# Substitutions in a nanobody against a UspA-related protein

The target was a predicted nucleotide-binding protein from Methanopyri, related to universal stress protein UspA.

Target sequence: MTRYVVLLDGSEASFEALEHALEEADEVIGVYLIDCRAFKGLNEDMARALEEFMRQEAELIRETVEKRGAEFEIVRGEGPEAVMEYAREVGADAVVVGVGHIPRFEDITFRRGIEGHVRDVPVVLVPSR

Starting nanobody: EVQLVESGGGLVQPGGSLRLSCAASGFTGRNSFDAWFRQAPGKEREGVSGIYTSHEITYYADSVKGRFTISSDNAKNTVYLQMNSLRPEDTAVYYCARTSGIAAALINPGGPYYWGKGTLVTVSS

The predicted pose of the binder on its target:
């Protein structure tokens, strides 16, 4: 039984990654990350507003994900480590990420962030069509 | 491609005004939380103002309340920061940022924002 975690942010690329995962795995869990790093530098009112925005986006995404037969979870934490920890806890075989157009592939910061977690759970990058 | 481009920075005397613009392209969602940040040399980047573009609900750092006004023109996919009563301590590079959710968080070491390149504001006699 193959289980994929798919990182979703409401973008077309993230939904393309969801479709890929649904074709390849027996179970799919969509994950929306509330990345607490976004709150750095914001005052209390601005940070609260941003989290409310994120949760509203997550609920819209949940509706789409569940209609397609996948589970959905909101994960709150400090960047990609939170997603990888969740993926480990649920025994995922991979984390699937939609990356849009190829230019983002050359981003060394993105590669280093992902590569730091590869040993625990493989990461599959899905480019946009 | 996703792009944020700031404009409107420059040199201005204390008490003067500037209007910054942030033109966005390559975004497909209607909902966004857009923010202006600023960073003075040797200091951490700090949030200045934010807006929900779909509801035009606005937020401000205490240091700029009453002097700065954020607004949006959704037809032009552009966010503005009107800066009045400028002070020397407002001198900084101003960045616009937009969150489009969270997949971008894996891309950006500083958080889940798409960032513009910045526009310099200098407030000096």
């Amino acid at each position: 039984m193959t289980r994929y975690v798919v990182l979703l942010d409401g973008s077309e690329a993230s939904f393309e990654a969801l479709e890929h995962a649904l074709e390849e795995a027996d179970e799919v869990i969509g994950v929306y990350l509330i990345d607490c790093r976004a709150f750095k530098g914001l005052n209390e009112d601005m940070a609260r507003a941003l989290e409310e925005f994120m949760r509203q986006e997550a609920e819209l995404i949940r509706e789409t994900v569940e209609k397609r037969g996948a589970e959905f979870e909101i994960v709150r934490g400090e960047g990609p480590e939170a997603v990888m920890e969740y993926a480990r806890e649920v025994g995922a075989d991979a984390v699937v990420v939609g990356v849009g157009h190829i230019p983002r592939f050359e981003d060394i910061t993105f590669r280093r962030g992902i590569e730091g977690h590869v040993r625990d759970v493989p990461v599959v990058l899905v480019p946009s069509r | 491609e996703v792009q944020l481009v700031e404009s409107g920075g420059g040199l201005v005397q204390p008490g003067g005004s500037l209007r910054l613009s942030c033109a966005a392209s390559g975004f497909t969602g209607r909902n966004s939380f857009d923010a202006w940040f600023r960073q003075a040399p040797g200091k951490e980047r700090e949030g200045v103002s934010g807006i929900y573009t779909s509801h035009e609900i606005t937020y401000y750092a205490d240091s700029v309340k009453g002097r700065f006004t954020i607004s949006s023109d959704n037809a032009k996919n552009t966010v503005y920061l009107q800066m009045n009563s400028l002070r020397p301590e407002d001198t900084a590079v101003y960045y616009c940022a937009r969150t489009s959710g969270i997949a971008a968080a894996l891309i950006n070491p500083g958080g889940p924002y798409y960032w513009g390149k910045g526009t310099l504001v200098t407030v000096s006699s």

Numbering runs sequentially along each chain, without an antibody scheme. All structures and binding effects were computational predictions, with no experimental measurements.

## The site

The site centred on a helical surface bearing target Met46, Ala49, Leu50 and Phe53. Binder Asn31, Phe33 and Tyr52 gathered around target Phe53, and binder Tyr59 lay against target Met46 and Ala49. The nanobody framework met the target loop from Gly41 to Asn43, while CDR3 reached target Asp9, Ala38 and Phe110, among others. Each variant was made from the best design so far, called the template.

## S100D

S100D left predicted binding about unchanged, and the template stayed. In CDR3, Ser100 had no steady partner, and aspartate only grazed target Phe53. Binder Leu106 lost its contact with target Val97, at no evident net cost.

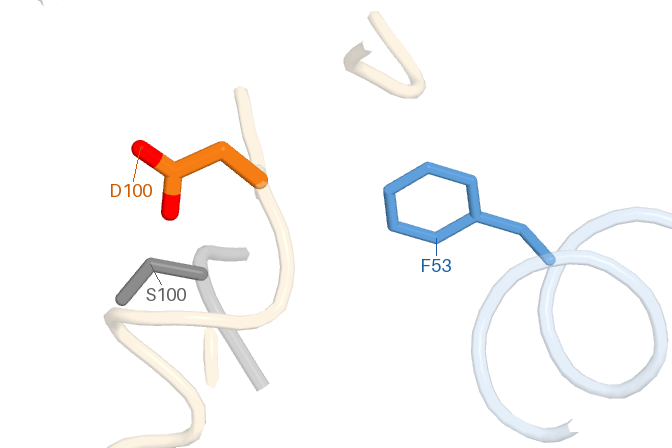
S100D beside target Phe53, with the old side chain gray, the new one orange and the target blue. In every panel, a dashed line is a polar contact in that particular model; only those that persist from model to model count as bonds in the text.

## Y113R

Y113R caused a large predicted loss. Tyr113 in CDR3 had packed against target Ala38 and hydrogen-bonded to its backbone. With arginine, the binder could not be placed reliably, suggesting that a flexible, charged chain was a poor substitute for the ring.

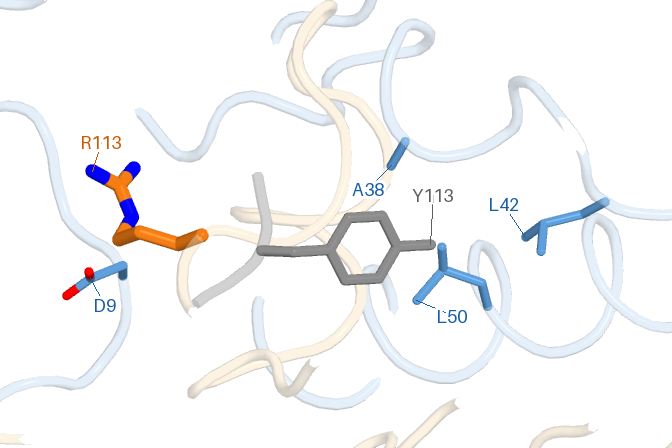
Y113R overlaid on the template pose, near target Ala38, Leu42 and Leu50.

## S32D, A103V, L106N and Y113R

Combining S32D, A103V, L106N and Y113R also gave a large predicted loss, with no dependable pose. Binder Ser32 and Ala103 had been marginal contacts, whereas Leu106 had rested against target Pro80 and Val97. Y113R had been damaging alone and may have sufficed here.

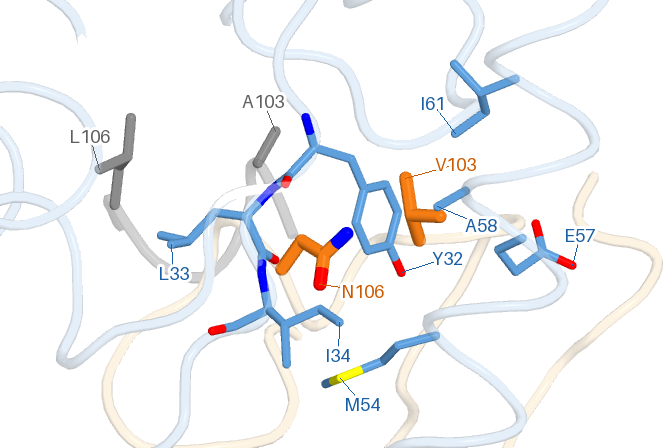
L106N and A103V overlaid on the template pose, near target Tyr32, Leu33 and Met54.

## T99S, G101P and Y113G

A large predicted loss followed the CDR3 substitutions T99S, G101P and Y113G, and the pose became uncertain. Binder Thr99 and Gly101 had only brushed the target. Removing the ring beside target Ala38 was a plausible cause, although proline could also have distorted the loop.

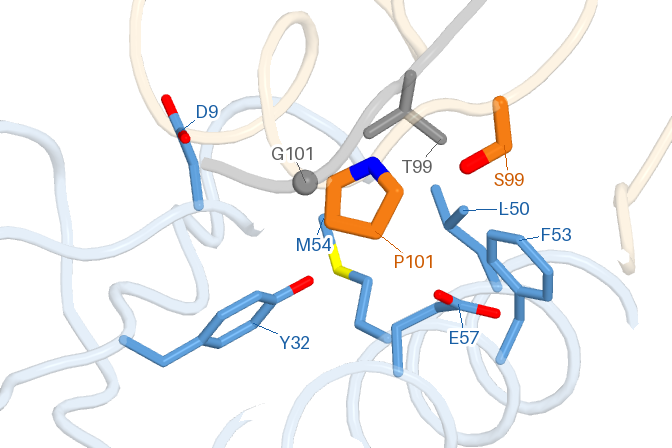
G101P and T99S near target Asp9, Leu50 and Phe53.

## A104G

A104G produced a predicted gain and became the template. Neither residue at this CDR3 position held a steady target contact, but binder Tyr52 gained packing against target Ala49. Glycine may have let the loop settle differently; no contact at the substituted position explained the gain.

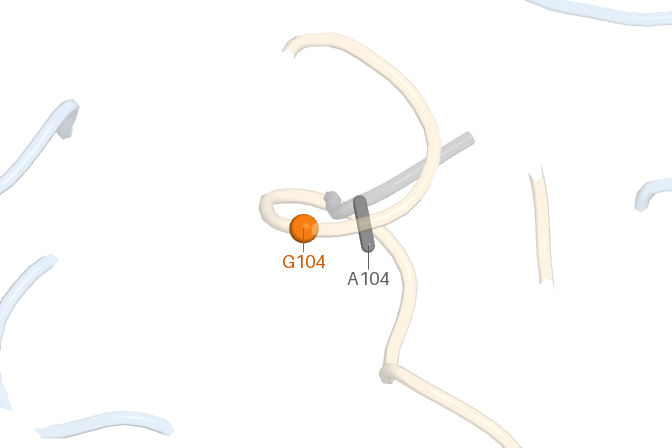
A104G, with no target residue close enough to draw.

## F33L, H55F, Y59R and L106I

Together, F33L, H55F, Y59R and L106I brought a large predicted loss. Binder His55 had no steady partner, but Phe33 had packed against target Leu50 and Phe53, Tyr59 against target Ala49, and Leu106 against target Leu7, Pro80, Val97 and Phe110. Disturbing several nonpolar contacts at once may explain why no reliable pose emerged.

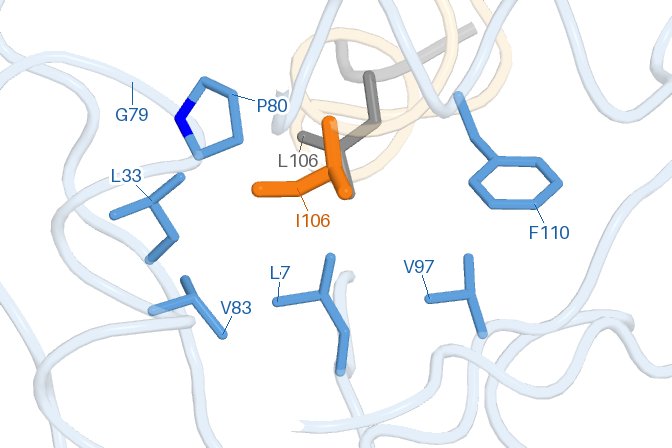
L106I among target Leu7, Pro80, Val97 and Phe110.

## Y59E, T99H and P112V

The variant with Y59E, T99H and P112V showed a large predicted loss and could not be positioned with confidence. It replaced the ring beside target Ala49 with a charge, enlarged a residue skimming target Leu50 and Phe53, and removed the proline lying against target Arg37 and Ala38. Any of these could have contributed.

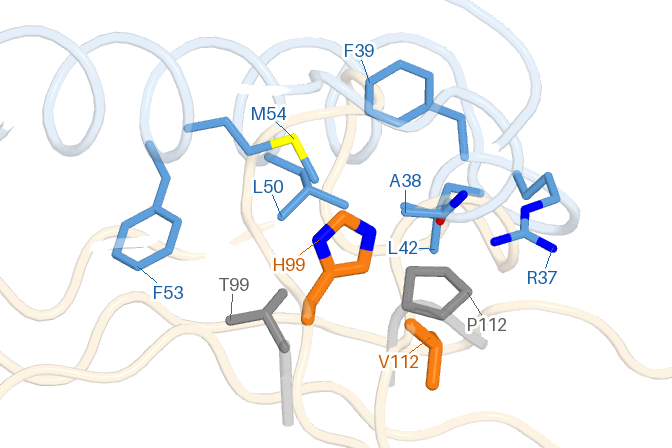
P112V and T99H overlaid on the template pose, near target Arg37, Ala38 and Phe53.

## S100D with Gly104

On the Gly104 template, S100D gave a predicted loss. Unlike serine, aspartate brushed target Asp9, possibly bringing like charges together. Binder Ile102 lost its backbone hydrogen bond to that residue, and binder Tyr52 lost its packing against target Ala49. A previously neutral substitution thus appeared to depend on its surroundings.

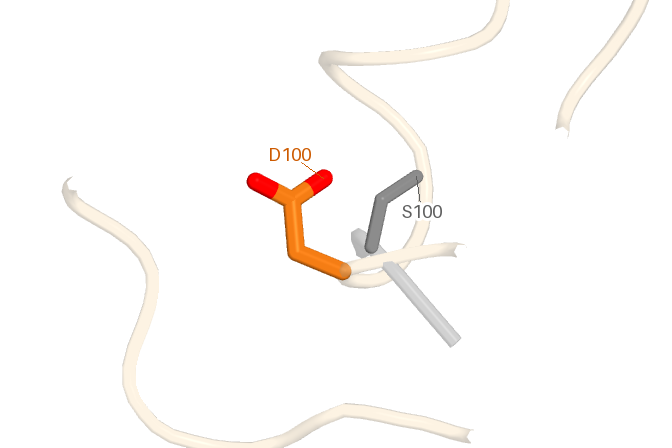
S100D, with no target residue within drawing distance.

## F33L, I102Y and I107L

F33L, I102Y and I107L led to a predicted loss. Binder Leu33 kept target Leu50 but lost target Phe53. Binder Tyr102 still met target Asp9 and Leu33, but lacked isoleucine's backbone hydrogen bond and its packing against target Leu7, Leu8 and Tyr32. Closer contact of binder Leu107 with target Val99 and Phe110 apparently did not compensate.

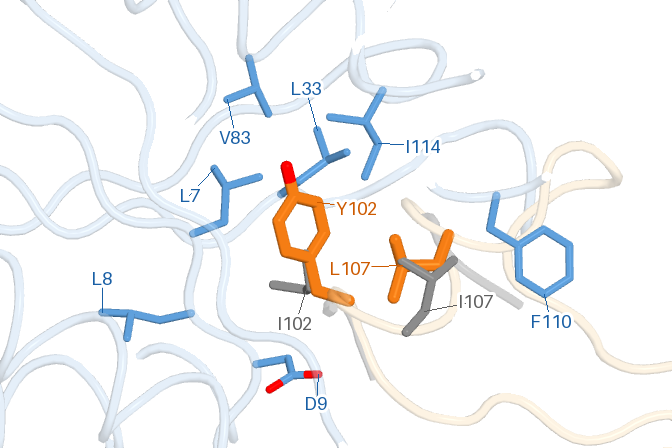
I102Y and I107L near target Asp9, Leu33 and Phe110.

## R30K, F33L and G101R

With R30K, F33L and G101R came a large predicted loss and an unresolved pose. Binder Arg30 and Gly101 had only skimmed the target loop from Asp9 to Ser11. Loss of the binder's Phe33 ring beside target Phe53 was a possible cause, though it was not isolated.

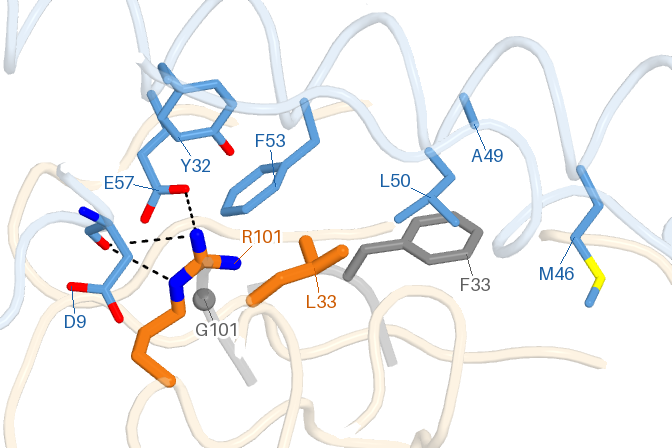
F33L and G101R near target Asp9, Leu50 and Phe53.

## T99R, G101R, I102G and A103G

T99R, G101R, I102G and A103G yielded a predicted gain and were all carried forward. The pose shifted, and two marginal CDR3 positions became substantial contacts. Binder Arg99 hydrogen-bonded to target Tyr32 and packed against target Met54. Binder Arg101 lay along target Phe53 and Glu57, hydrogen-bonding to target Gln56 and the Phe53 backbone. Arginine plausibly suited this surface by pairing a long packing chain with a positive, hydrogen-donating tip.

Binder positions 102 and 103 gave up backbone hydrogen bonds to target Asp9, and the isoleucine packing disappeared, but the Gly102 backbone bonded to target Glu57. Binder Leu106 traded target Pro80 for Asp9, and binder Tyr113 gained target Leu50. The credit belonged to the group.

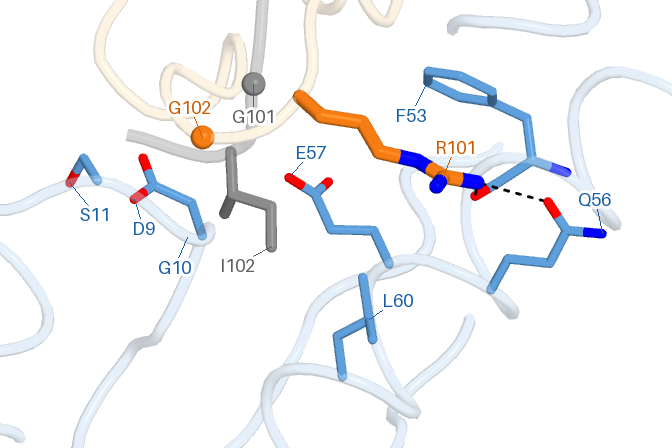
I102G and G101R near target Phe53, Gln56 and Glu57, with the earlier binder overlaid on the new pose.

## I107T

I107T was predicted to be roughly neutral and was not kept. In CDR3, isoleucine had grazed target Asp107 and Phe110, and threonine made similarly faint contact with target Asp9, Gly98 and Ile108.

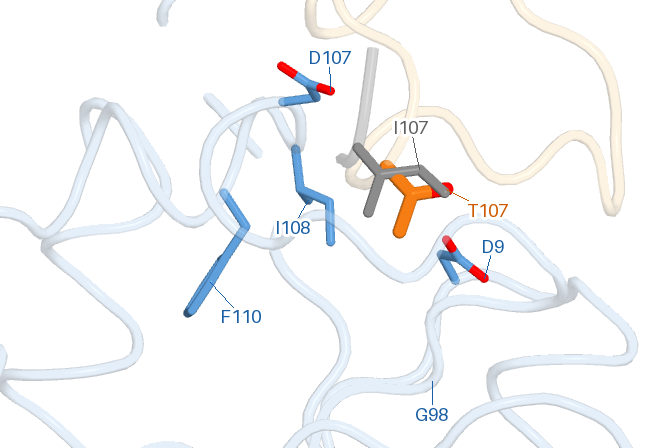
I107T near target Asp9, Gly98, Ile108 and Phe110.

## Y52L, Y59R and P109I

A large predicted loss accompanied Y52L, Y59R and P109I. The CDR2 tyrosines had covered target Asp45, Met46, Ala49 and Phe53, with Tyr52 also hydrogen-bonding to the helix backbone. In the shifted pose, binder Leu52 scarcely reached target Glu57, binder Arg59 had no steady partner, and binder Arg101 lost its bond to target Gln56. New packing of binder Ile109 against target Glu106 and Phe110 apparently fell short of offsetting this.

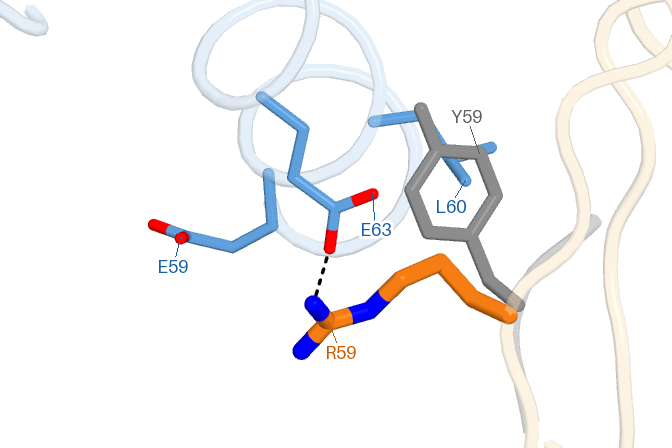
Y59R near target Glu59, Leu60 and Glu63, with the earlier binder overlaid on the new pose.

## Y113F

Y113F made no appreciable predicted difference, so tyrosine stayed. Phenylalanine lost the hydrogen bond to target Ala38 but still packed against it and target Leu50, which binder Arg99 now also contacted. Set beside Y113R, this suggested that the ring mattered more than its hydroxyl.

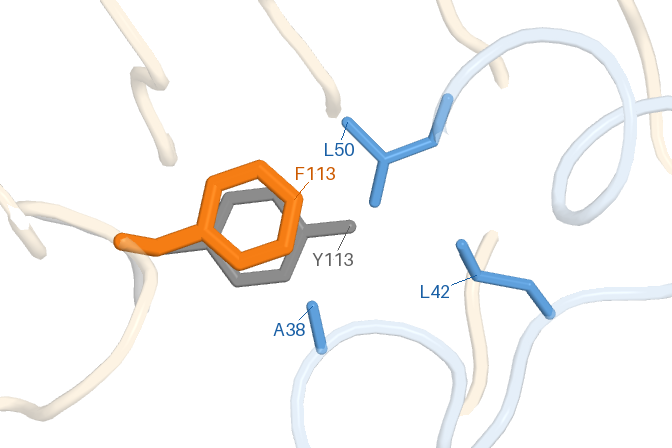
Y113F beside target Ala38, Leu42 and Leu50.

## R101G, L106G and I107T

R101G, L106G and I107T resulted in a predicted loss. Binder Gly101 lacked arginine's hydrogen bonds and only grazed target Phe53 and Glu57. Binder Gly106 gave up leucine's packing against target Leu7, Asp9 and Leu33, while position 107 remained peripheral. From this variant alone, either glycine could have been responsible.

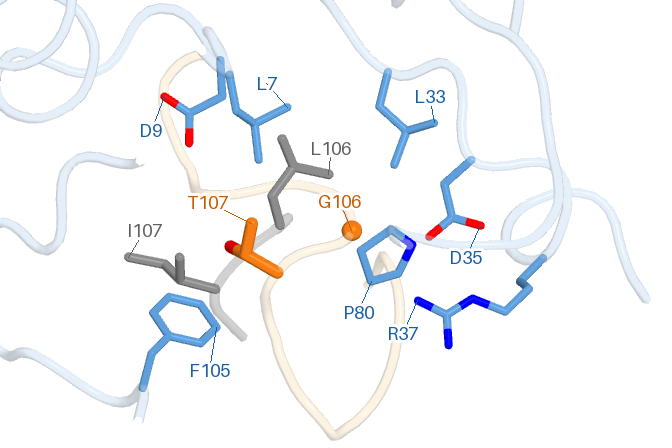
I107T and L106G near target Leu7, Asp9 and Leu33.

## F33V, Y52D, Y59M and G102Y

The combination of F33V, Y52D, Y59M and G102Y gave a large predicted loss, leaving no trustworthy pose. It stripped away binder rings that had covered target Ala49 and Phe53, and added bulk where the CDR3 backbone had bonded to target Glu57. Lost packing and crowding were both plausible causes.

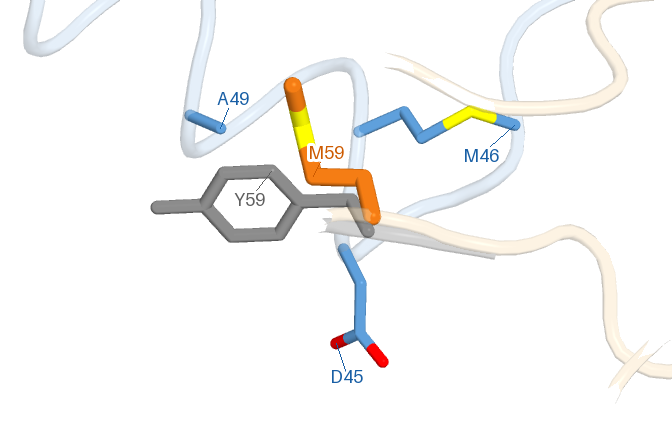
Y59M overlaid on the template pose, beside target Asp45, Met46 and Ala49.

## Y52I, L106G and I107T

Y52I, L106G and I107T delivered a predicted gain, and this variant became the template. Binder Ile52 lost tyrosine's hydrogen bonds and its contact with target Ala49, but still packed against target Phe53, as binder Asn31 now did too. Binder Gly106 had no steady partner, while Thr107 settled against target Phe110.

These contacts did not fully explain the gain. Because L106G and I107T had also accompanied R101G, the comparison hinted that removing Arg101 drove that earlier loss, although Y52I differed as well.

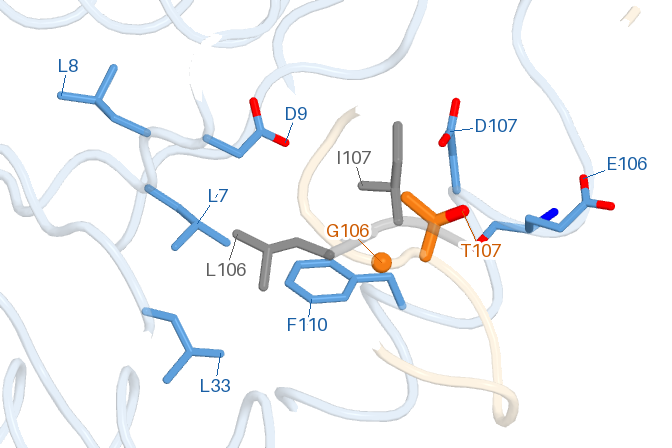
I107T and L106G near target Asp9, Leu33 and Phe110.

## F33V, T107S and G111R

F33V, T107S and G111R incurred a large predicted loss, and the binder's placement became unreliable. Valine removed the ring against target Leu50 and Phe53, serine trimmed the side chain against target Phe110, and arginine added positive charge where glycine had brushed target Arg37. Their effects could not be separated.

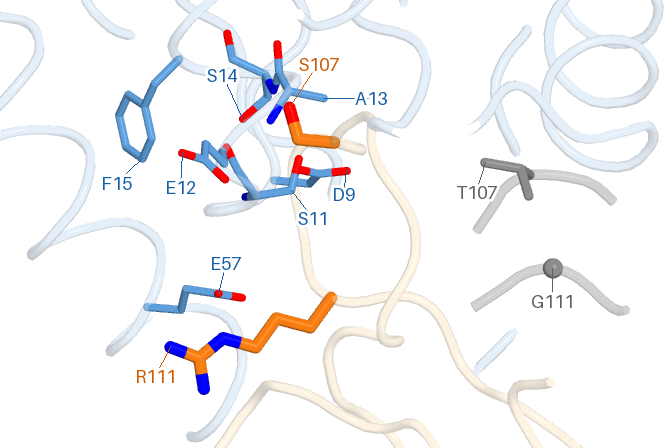
T107S and G111R overlaid on the template pose, with target Asp9, Ser11 and Glu57.

## The final design

The best design was the variant that added Y52I, L106G and I107T to A104G, T99R, G101R, I102G and A103G. It showed a large predicted gain over the start, with a confidently modelled interface.

Final sequence: EVQLVESGGGLVQPGGSLRLSCAASGFTGRNSFDAWFRQAPGKEREGVSGIITSHEITYYADSVKGRFTISSDNAKNTVYLQMNSLRPEDTAVYYCARRSRGGGAGTNPGGPYYWGKGTLVTVSS

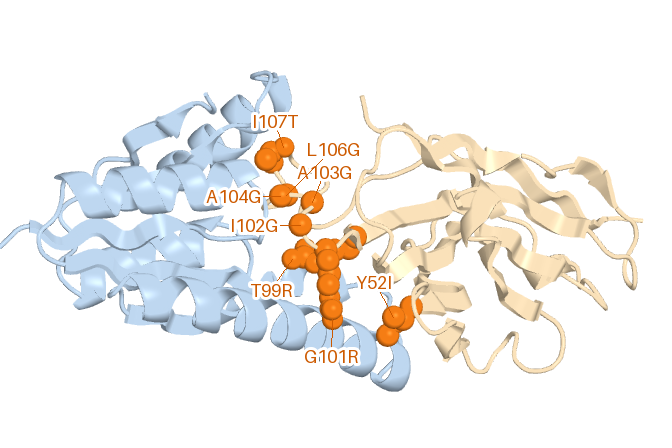
The final complex, with the target pale blue, the binder pale orange and the substituted side chains as orange spheres.

## What the target wanted

The predictions favored nonpolar cover for the target helix around Ala49, Leu50 and Phe53, supplied by binder Phe33, Tyr59 and either tyrosine or isoleucine at 52. Binder position 113 suited an aromatic ring against target Ala38, with Pro112 packing alongside. Framework Phe37 and the backbones of Gly47 and Tyr60 held the target's Gly41 to Asn43 loop, but were never varied.

In CDR3, the predictions favored arginines at 99 and 101, reaching target Tyr32, Gln56 and Glu57, together with glycines from 102 to 104. Glycine at binder position 106 and threonine at 107 were favored in combination with Ile52.

They disfavored arginine at binder position 113 and, in one setting, aspartate at 100. Every variant that replaced binder Phe33 or Tyr59 also showed a predicted loss, so keeping those rings was the safer choice, although neither was substituted alone.